The target is a MafI family immunity protein from Escherichia.

Target sequence: MMTTATGIELKEFGENFHDRLSEDELNYALSYIDFGEEPLAFEILCDYICENDLVITKSEYEHLCSF

Starting binder, a nanobody numbered sequentially along its chain: QVQLVESGGGVVQPGRSLRLSCAASGSVSSIIIMGWYRQAPGKQRELVASIIISTGATNYADSVKGRFTISRDNSKNTMYLQMNSLKPEDTAVYYCYAHIFELDDSGEVKPRIYWGQGTQVTVSS

The two are predicted to dock like this:
Amino acid sequence: MMTTATGIELKEFGENFHDRLSEDELNYALSYIDFGEEPLAFEILCDYICENDLVITKSEYEHLCSF
Amino acid sequence: QVQLVESGGGVVQPGRSLRLSCAASGSVSSIIIMGWYRQAPGKQRELVASIIISTGATNYADSVKGRFTISRDNSKNTMYLQMNSLKPEDTAVYYCYAHIFELDDSGEVKPRIYWGQGTQVTVSS
Repeated sequence: MMTTATGIELKEFGENFHDRLSEDELNYALSYIDFGEEPLAFEILCDYICENDLVITKSEYEHLCSF
Repeated sequence: QVQLVESGGGVVQPGRSLRLSCAASGSVSSIIIMGWYRQAPGKQRELVASIIISTGATNYADSVKGRFTISRDNSKNTMYLQMNSLKPEDTAVYYCYAHIFELDDSGEVKPRIYWGQGTQVTVSS
């Protein structure tokens, strides 16, 4: 078990995207949290947000900047 | 708009070192992640290293771990890639990139990826 408080928060943040990213994309990105690779999970999530041209809310942006 | 300018590439012998720089200008406060990709002729572009601006946390490709180090000088908005123990397999054009999320006047945040022009690194005898 390698999940941290930051990892828990990143998983919760990522779960807000289940209707904007495919289940496969989201599961792949967030799976790295379970292996203690939160920075990689964060990078992949940002990659997917950009690749899918997703618009995010100001609140989501502020949360994203806090990691 | 953000502009990224790479420098520091060149031709070196195997086992030597190079240091790449990436200077960012423009709306740099919106940058979330900076890093380096590389692309060798006939191959797909691959991530080399990246750094999360807020925390300084880093990611590295397995092929460069222990040999390359990414760092950033916050006062100059410049990112560096220290490349040690270079191998012929490291030969590629190296591209600086940045993930940006820009807040518009309507309150929506839009993703952007900016890329530099690339700098050639050649490792050969």

Every structure and effect described here comes from a computed prediction of the interface, not from measurement.

## Trial 1

Does the p.Ile52Val/p.Ser54Ile/p.Tyr97Phe binder retain less predicted affinity than the starting design, the first baseline?

Result: Yes, far less. In the baseline, binder Ile52 rests on target Pro39 and Phe42, binder Ser54 grazes target Cys65 and Phe67, and binder Tyr97 hydrogen-bonds to target Glu43. Phenylalanine lacks the hydroxyl for that bond, but the variant has no reliable modelled pose, and no single substitution can be blamed.

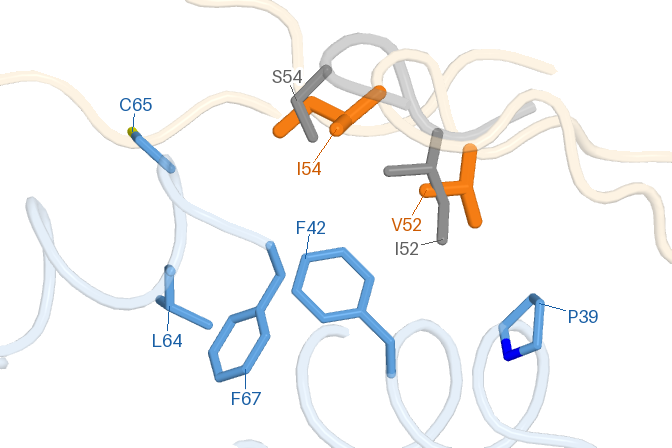
The p.Ile52Val/p.Ser54Ile substitutions, with old side chains gray and new ones orange, near target Pro39, Phe42, Cys65 and Phe67 in blue. These views use one predicted model apiece and draw its polar contacts as dashes; the discussion ignores those that don't recur across predictions.

## Trial 2

A colleague expects p.Tyr97Asp/p.Leu103Tyr to bind more poorly than the baseline. Does the prediction agree?

Result: Yes, predicted binding falls. Aspartate puts a negative charge where the binder's tyrosine bonds to target Glu43, which may cause repulsion. Binder Leu103, which lies against target Lys58, also becomes bulkier. The variant cannot be placed with confidence, so its contacts are unknown.

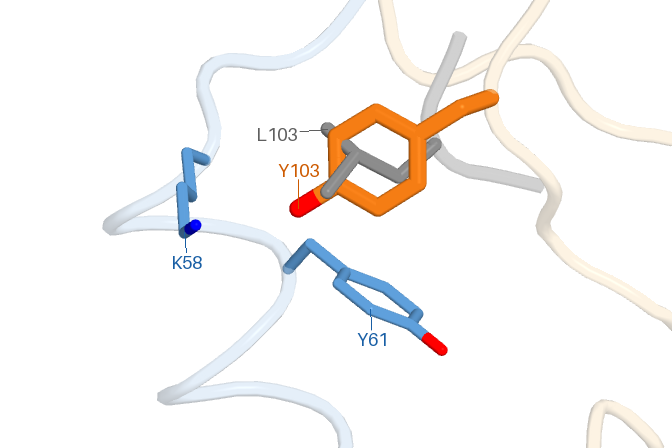
The p.Leu103Tyr substitution with target Lys58 and Tyr61.

## Trial 3

Would p.Ser50Arg/p.Asn59Arg tighten or loosen the modelled grip on the target?

Result: Loosen it greatly. In the baseline's CDR2 loop, Ser50 hydrogen-bonds to target Glu43, and binder Asn59 to the backbone of target Pro39 and Leu40. Although arginine complements an acidic surface in charge, it may be too long for these close contacts. No dependable pose emerges to confirm this.

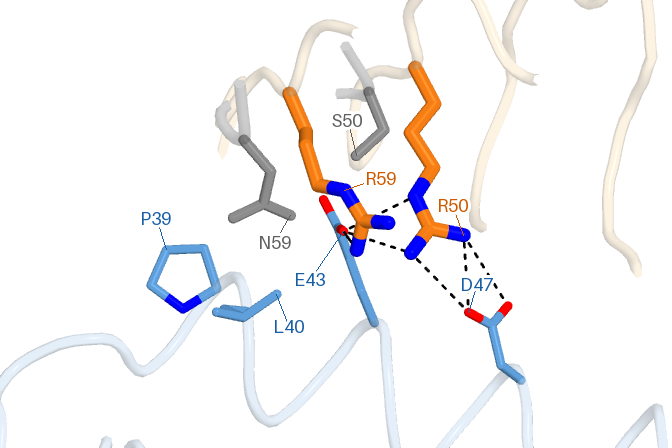
The p.Ser50Arg/p.Asn59Arg substitutions with target Pro39, Leu40, Glu43 and Asp47.

## Trial 4

If the binder carried p.Phe101Asn, would its predicted binding get stronger?

Result: No, it would weaken sharply. Binder Phe101, in CDR3, sits among target Cys46, Ile49, Ile56, Tyr61 and Leu64. A small, polar asparagine probably cannot fill this hydrophobic patch, and the variant finds no convincing pose. Since nothing else changes, the ring appears to be an anchor.

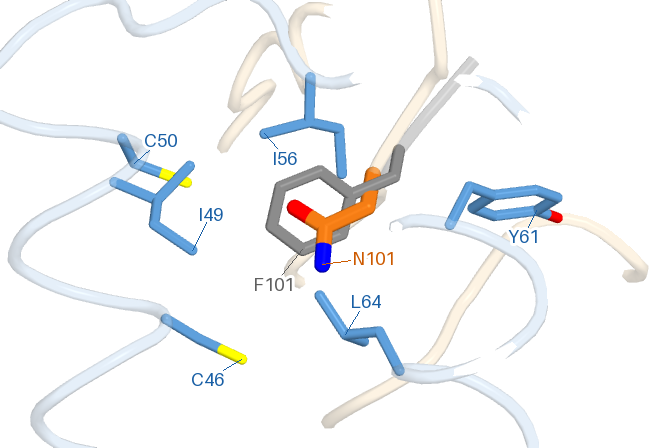
The p.Phe101Asn variant laid onto the earlier design's pose, with target Cys46, Ile49, Ile56, Tyr61 and Leu64.

## Trial 5

Should p.Thr55Ser be a priority when choosing which binders to make?

Result: Yes, predicted binding rises, and this becomes the baseline. Binder Thr55 only brushes target Phe67, whereas serine hydrogen-bonds to its backbone. Binder Ser54 gains a bond to the backbone of target Cys65, and binder Lys110 meets target Val55, although binder Asn59 loses its backbone bonds and its packing against target Pro39. Dropping threonine's methyl group may let CDR2 settle differently.

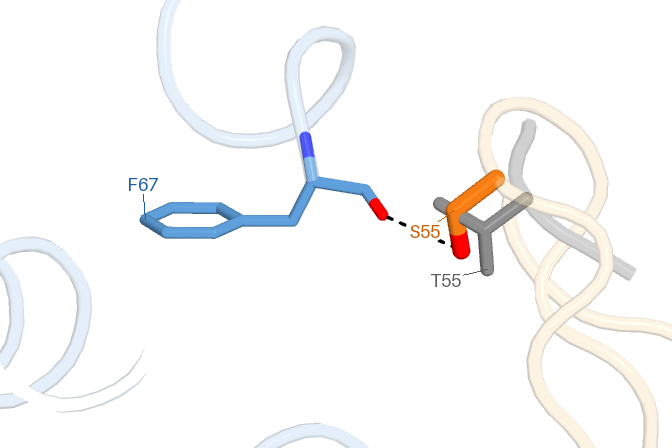
The p.Thr55Ser substitution beside target Phe67.

## Trial 6

Is p.Ile113Lys tolerated without loss of predicted affinity?

Result: Yes, with little change, and the baseline stays. Binder Ile113, in CDR3, leans on target Cys50, while lysine instead forms a salt bridge with target Asp47. The new charge pair seems roughly to repay the lost nonpolar contact.

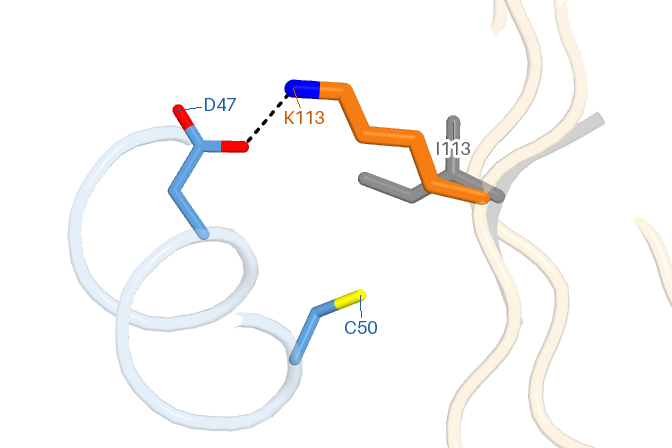
The p.Ile113Lys substitution with target Asp47 and Cys50.

## Trial 7

Does p.Ile52Val/p.Thr58Ser/p.Lys110Arg retain less computed affinity than the baseline?

Result: Yes, it retains less. The shorter binder Val52 keeps target Phe42 but no longer reaches target Pro39. Binder Ser58 and Arg110 preserve their predecessors' contacts, a faint one with target Pro39 and packing against target Val55, respectively. Target Glu43 loses its bond to binder Ser50 and gains packing from binder Tyr97. Reduced coverage of Pro39 is a plausible cause, though valine is not tested alone.

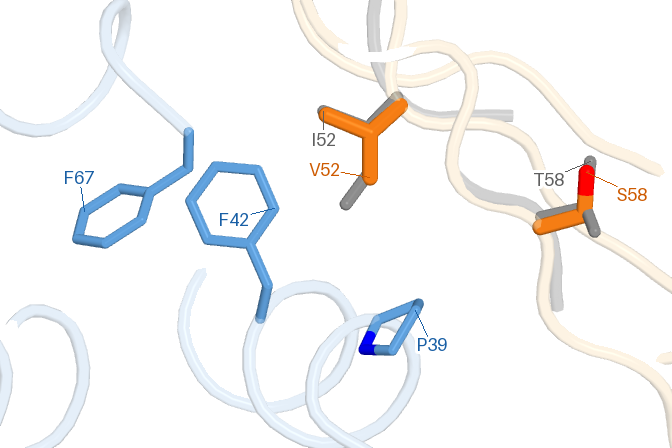
The p.Ile52Val/p.Thr58Ser substitutions with target Pro39, Phe42 and Phe67.

## Trial 8

Is it true, as a colleague thinks, that p.Ser30Asp/p.Ile32Pro is predicted to bind more poorly than the baseline?

Result: Yes, far more poorly. In CDR1, binder Ser30 skims target Tyr61, and binder Ile32 lies against target Phe42 and Cys65. Proline could distort the loop and remove that packing, while aspartate brings charge near a largely nonpolar surface. Both ideas remain guesses, as the variant has no trustworthy pose.

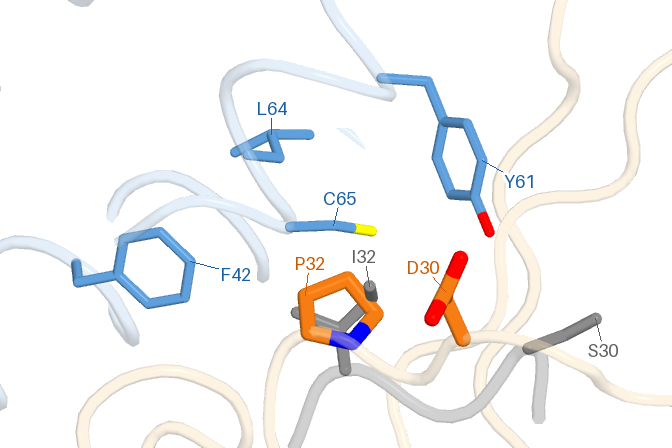
The p.Ser30Asp/p.Ile32Pro substitutions with target Phe42, Tyr61, Leu64 and Cys65.

## Trial 9

Would p.Ile33Thr tighten or loosen the predicted grip?

Result: Tighten it, and the substitution joins the baseline. Binder Ile33 touches target Phe42, Glu43 and Cys46. Threonine gives up Cys46 but keeps Phe42 and hydrogen-bonds to Glu43, so its methyl and hydroxyl groups seem to suit this border between nonpolar and charged surface. Binder Ser50 trades its bond to Glu43 for packing, binder Tyr97 also packs there, and binder Asn59 regains contact with target Pro39.

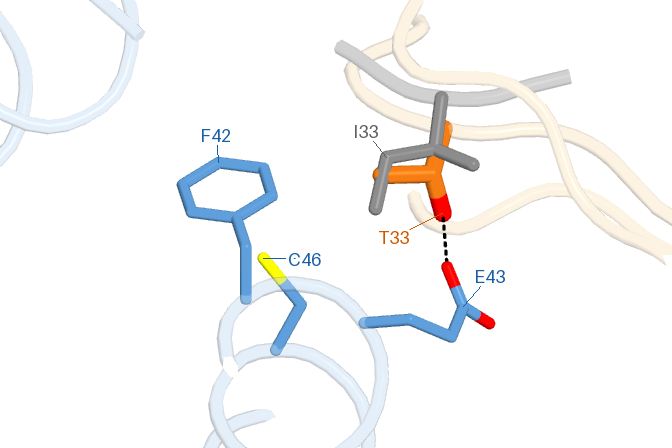
The p.Ile33Thr substitution with target Phe42, Glu43 and Cys46.

## Trial 10

If the binder carried p.Pro111Ala, would its modelled binding get stronger?

Result: No, it would stay about the same, so proline remains. Binder Pro111, in CDR3, contacts target Ile49, Cys50, Asp53 and Leu54. Alanine keeps only Ile49 and Cys50, and binder Ile113 slips off target Cys50. The lost contacts apparently contribute little.

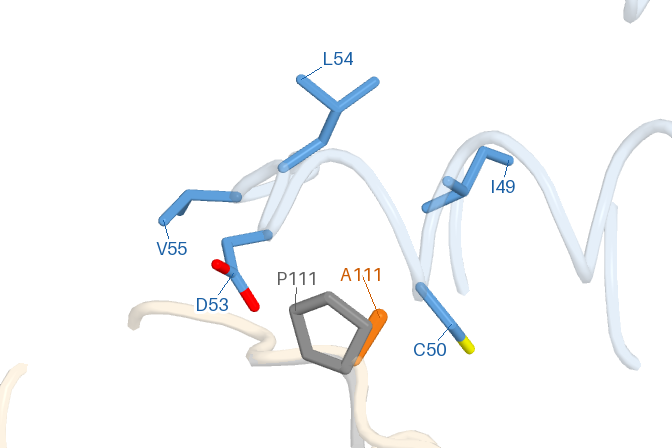
The p.Pro111Ala substitution with target Ile49, Cys50, Asp53 and Leu54.

## Trial 11

Does p.Ile100Val/p.Ile113Lys deserve priority among binders to make?

Result: Yes, predicted binding rises, and both substitutions carry forward. Binder position 113 exchanges packing against target Cys50 for salt bridges with target Asp47 and Glu51. Binder position 100 has no stable target contact before or after. Lysine alone is neutral in trial 6, where it reaches only Asp47, so Val100 or the since-acquired Thr33 may help position it. The credit cannot be divided.

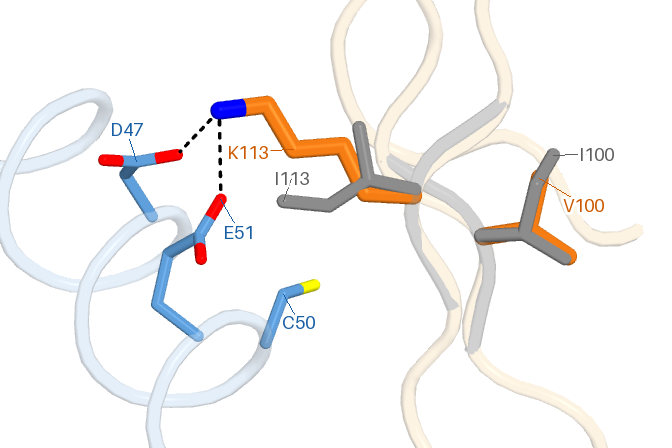
The p.Ile100Val/p.Ile113Lys substitutions with target Asp47, Cys50 and Glu51.

## Trial 12

Is p.Asp104Leu tolerated without loss of computed affinity?

Result: Yes, it is essentially unchanged, and the baseline stands. Neither aspartate nor leucine at this CDR3 position makes lasting contact with the target, which probably explains why removing a charge matters so little. Binder Ile32 picks up target Leu64 without evident benefit.

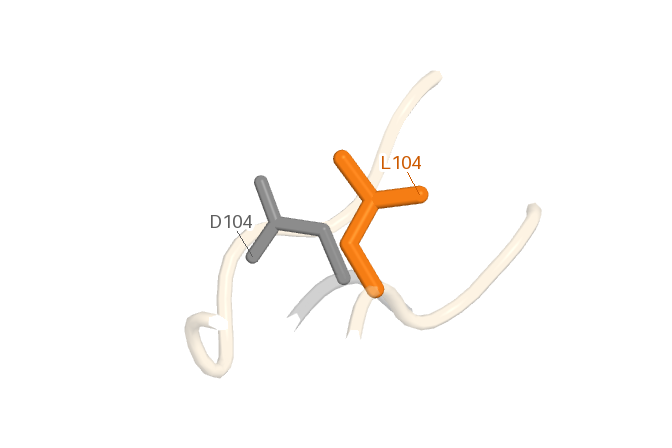
The p.Asp104Leu substitution, with no target residue near enough to draw.

## Trial 13

Does p.Pro111Val retain less predicted affinity than the baseline?

Result: No, it retains about the same and is not adopted. Like alanine, valine holds target Ile49 and Cys50 while releasing Asp53 and Leu54. Binder Lys110 gains a salt bridge to target Asp53, binder His99 loses target Cys50, and binder Phe101 exchanges target Cys46 and Ile49 for Cys65. These gains and losses may cancel.

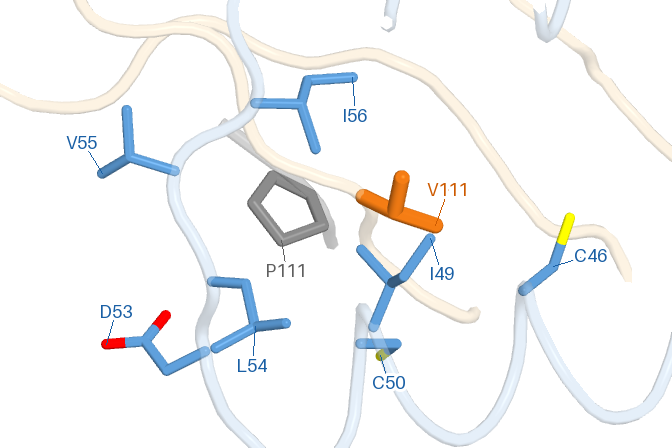
The p.Pro111Val substitution with target Ile49, Cys50, Asp53 and Leu54.

## Trial 14

A colleague suspects that p.Ala57Gly/p.Asp104Leu/p.Lys110Asp binds more poorly than the baseline. Is that the prediction?

Result: No, it is predicted to bind more strongly and becomes the baseline. The substituted residues' contacts do not explain why. Binder Gly57 retains only a trace of alanine's contact with target Pro39, binder Leu104 still has no steady partner, and binder Asp110 swaps lysine's packing against target Val55 for a place near the like-charged target Asp53.

The benefit may be indirect. Binder framework Lys65 gains a salt bridge with target Glu37, and binder Ile32 and Leu103 reach target Leu64 and Tyr61, respectively. Against that, binder Ser54 and Val109 lose bonds to the backbone of target Cys65 and Ile56, and binder Glu108 leaves target Val55.

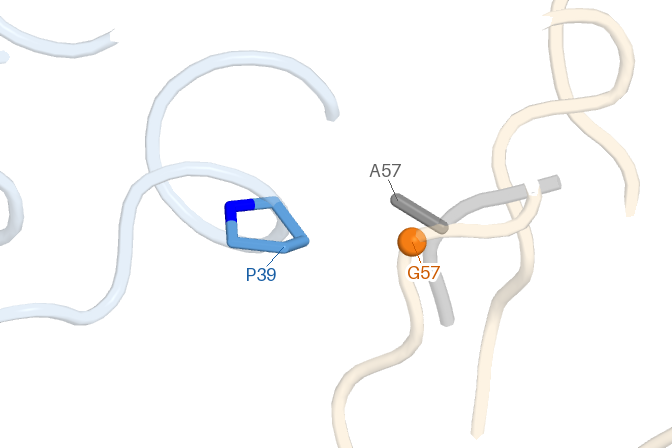
The p.Ala57Gly substitution beside target Pro39.

## Trial 15

Would p.Asn59Gln/p.Pro111Leu tighten or loosen the modelled grip?

Result: Loosen it. Both larger side chains add contacts: binder Gln59 reaches target Pro39 as well as Leu40, and binder Leu111 reaches target Cys46 as well as Ile49 and Cys50. However, binder Phe101 loses those same Cys46, Ile49 and Cys50 contacts. Leucine, bigger than the tolerated alanine and valine, may crowd the anchor enough to outweigh new hydrogen bonds elsewhere, though glutamine could share the blame.

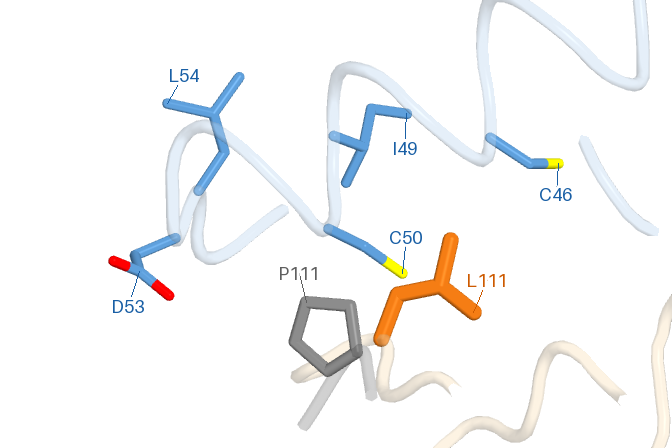
The p.Pro111Leu substitution with target Cys46, Ile49 and Cys50.

## Trial 16

If the binder carried p.Thr33Leu/p.Ser54Ala, would its predicted binding get stronger?

Result: No, it would weaken greatly. Binder Leu33 touches target Phe42 and Glu43 but cannot supply threonine's hydrogen bond. Binder Ala54 loses serine's bond to the backbone of target Phe67 and only grazes that region. The bridge from binder Lys65 to target Glu37 also disappears. Removing both hydroxyls is a likely cause, and a restored bond from binder Ser50 to target Glu43 does not compensate.

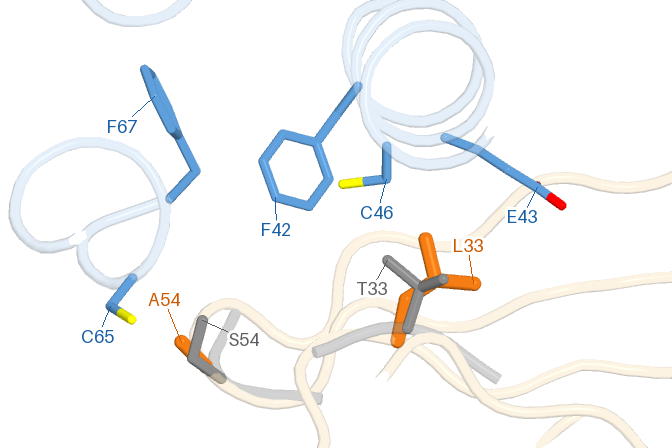
The p.Thr33Leu/p.Ser54Ala substitutions with target Phe42, Glu43, Cys65 and Phe67.

## What the target favors

The best design comes from trial 14 and carries p.Ile33Thr/p.Thr55Ser/p.Ala57Gly/p.Ile100Val/p.Asp104Leu/p.Lys110Asp/p.Ile113Lys. It is predicted to bind far better than the start, with a confidently modelled interface.

Final sequence: QVQLVESGGGVVQPGRSLRLSCAASGSVSSIITMGWYRQAPGKQRELVASIIISSGGTNYADSVKGRFTISRDNSKNTMYLQMNSLKPEDTAVYYCYAHVFELLDSGEVDPRKYWGQGTQVTVSS

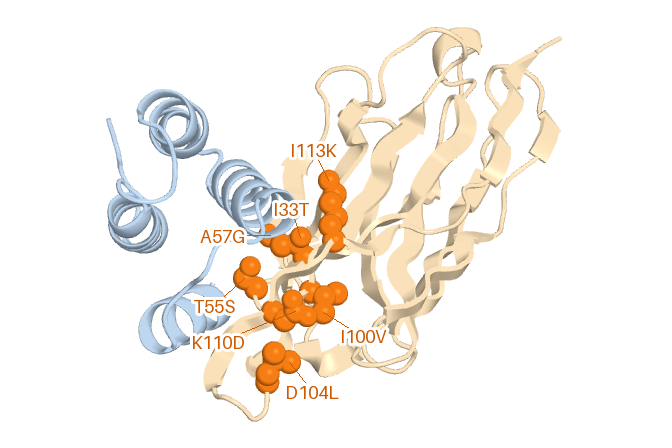
The whole final complex, with the target pale blue, the binder pale orange and side chains that differ from the start as orange spheres.

The predictions favor a large hydrophobic anchor, Phe101, in the target patch around Ile49, Ile56, Tyr61 and Leu64, with binder Ile32 and Ile52 covering target Phe42. Beside this core, they favor small hydroxyl side chains: binder Thr33 for target Glu43, and binder Ser54 and Ser55 for the backbone of target Phe67. Binder Tyr97 and His99 hydrogen-bond to target Glu43 and Asp47. Binder Lys113 pairs with target Asp47 and Glu51, though it helps only in combination, and binder Lys65 pairs with target Glu37.

On the binder, position 104 accepts aspartate or leucine, and position 111 accepts compact nonpolar residues. The clearest thing to avoid is a small polar residue at 101. On the weaker evidence of combined substitutions, the predictions also disfavor arginines at 50 and 59, proline at 32, valine at 52, leucine at 111, and loss of the hydroxyls at 33, 54 and 97.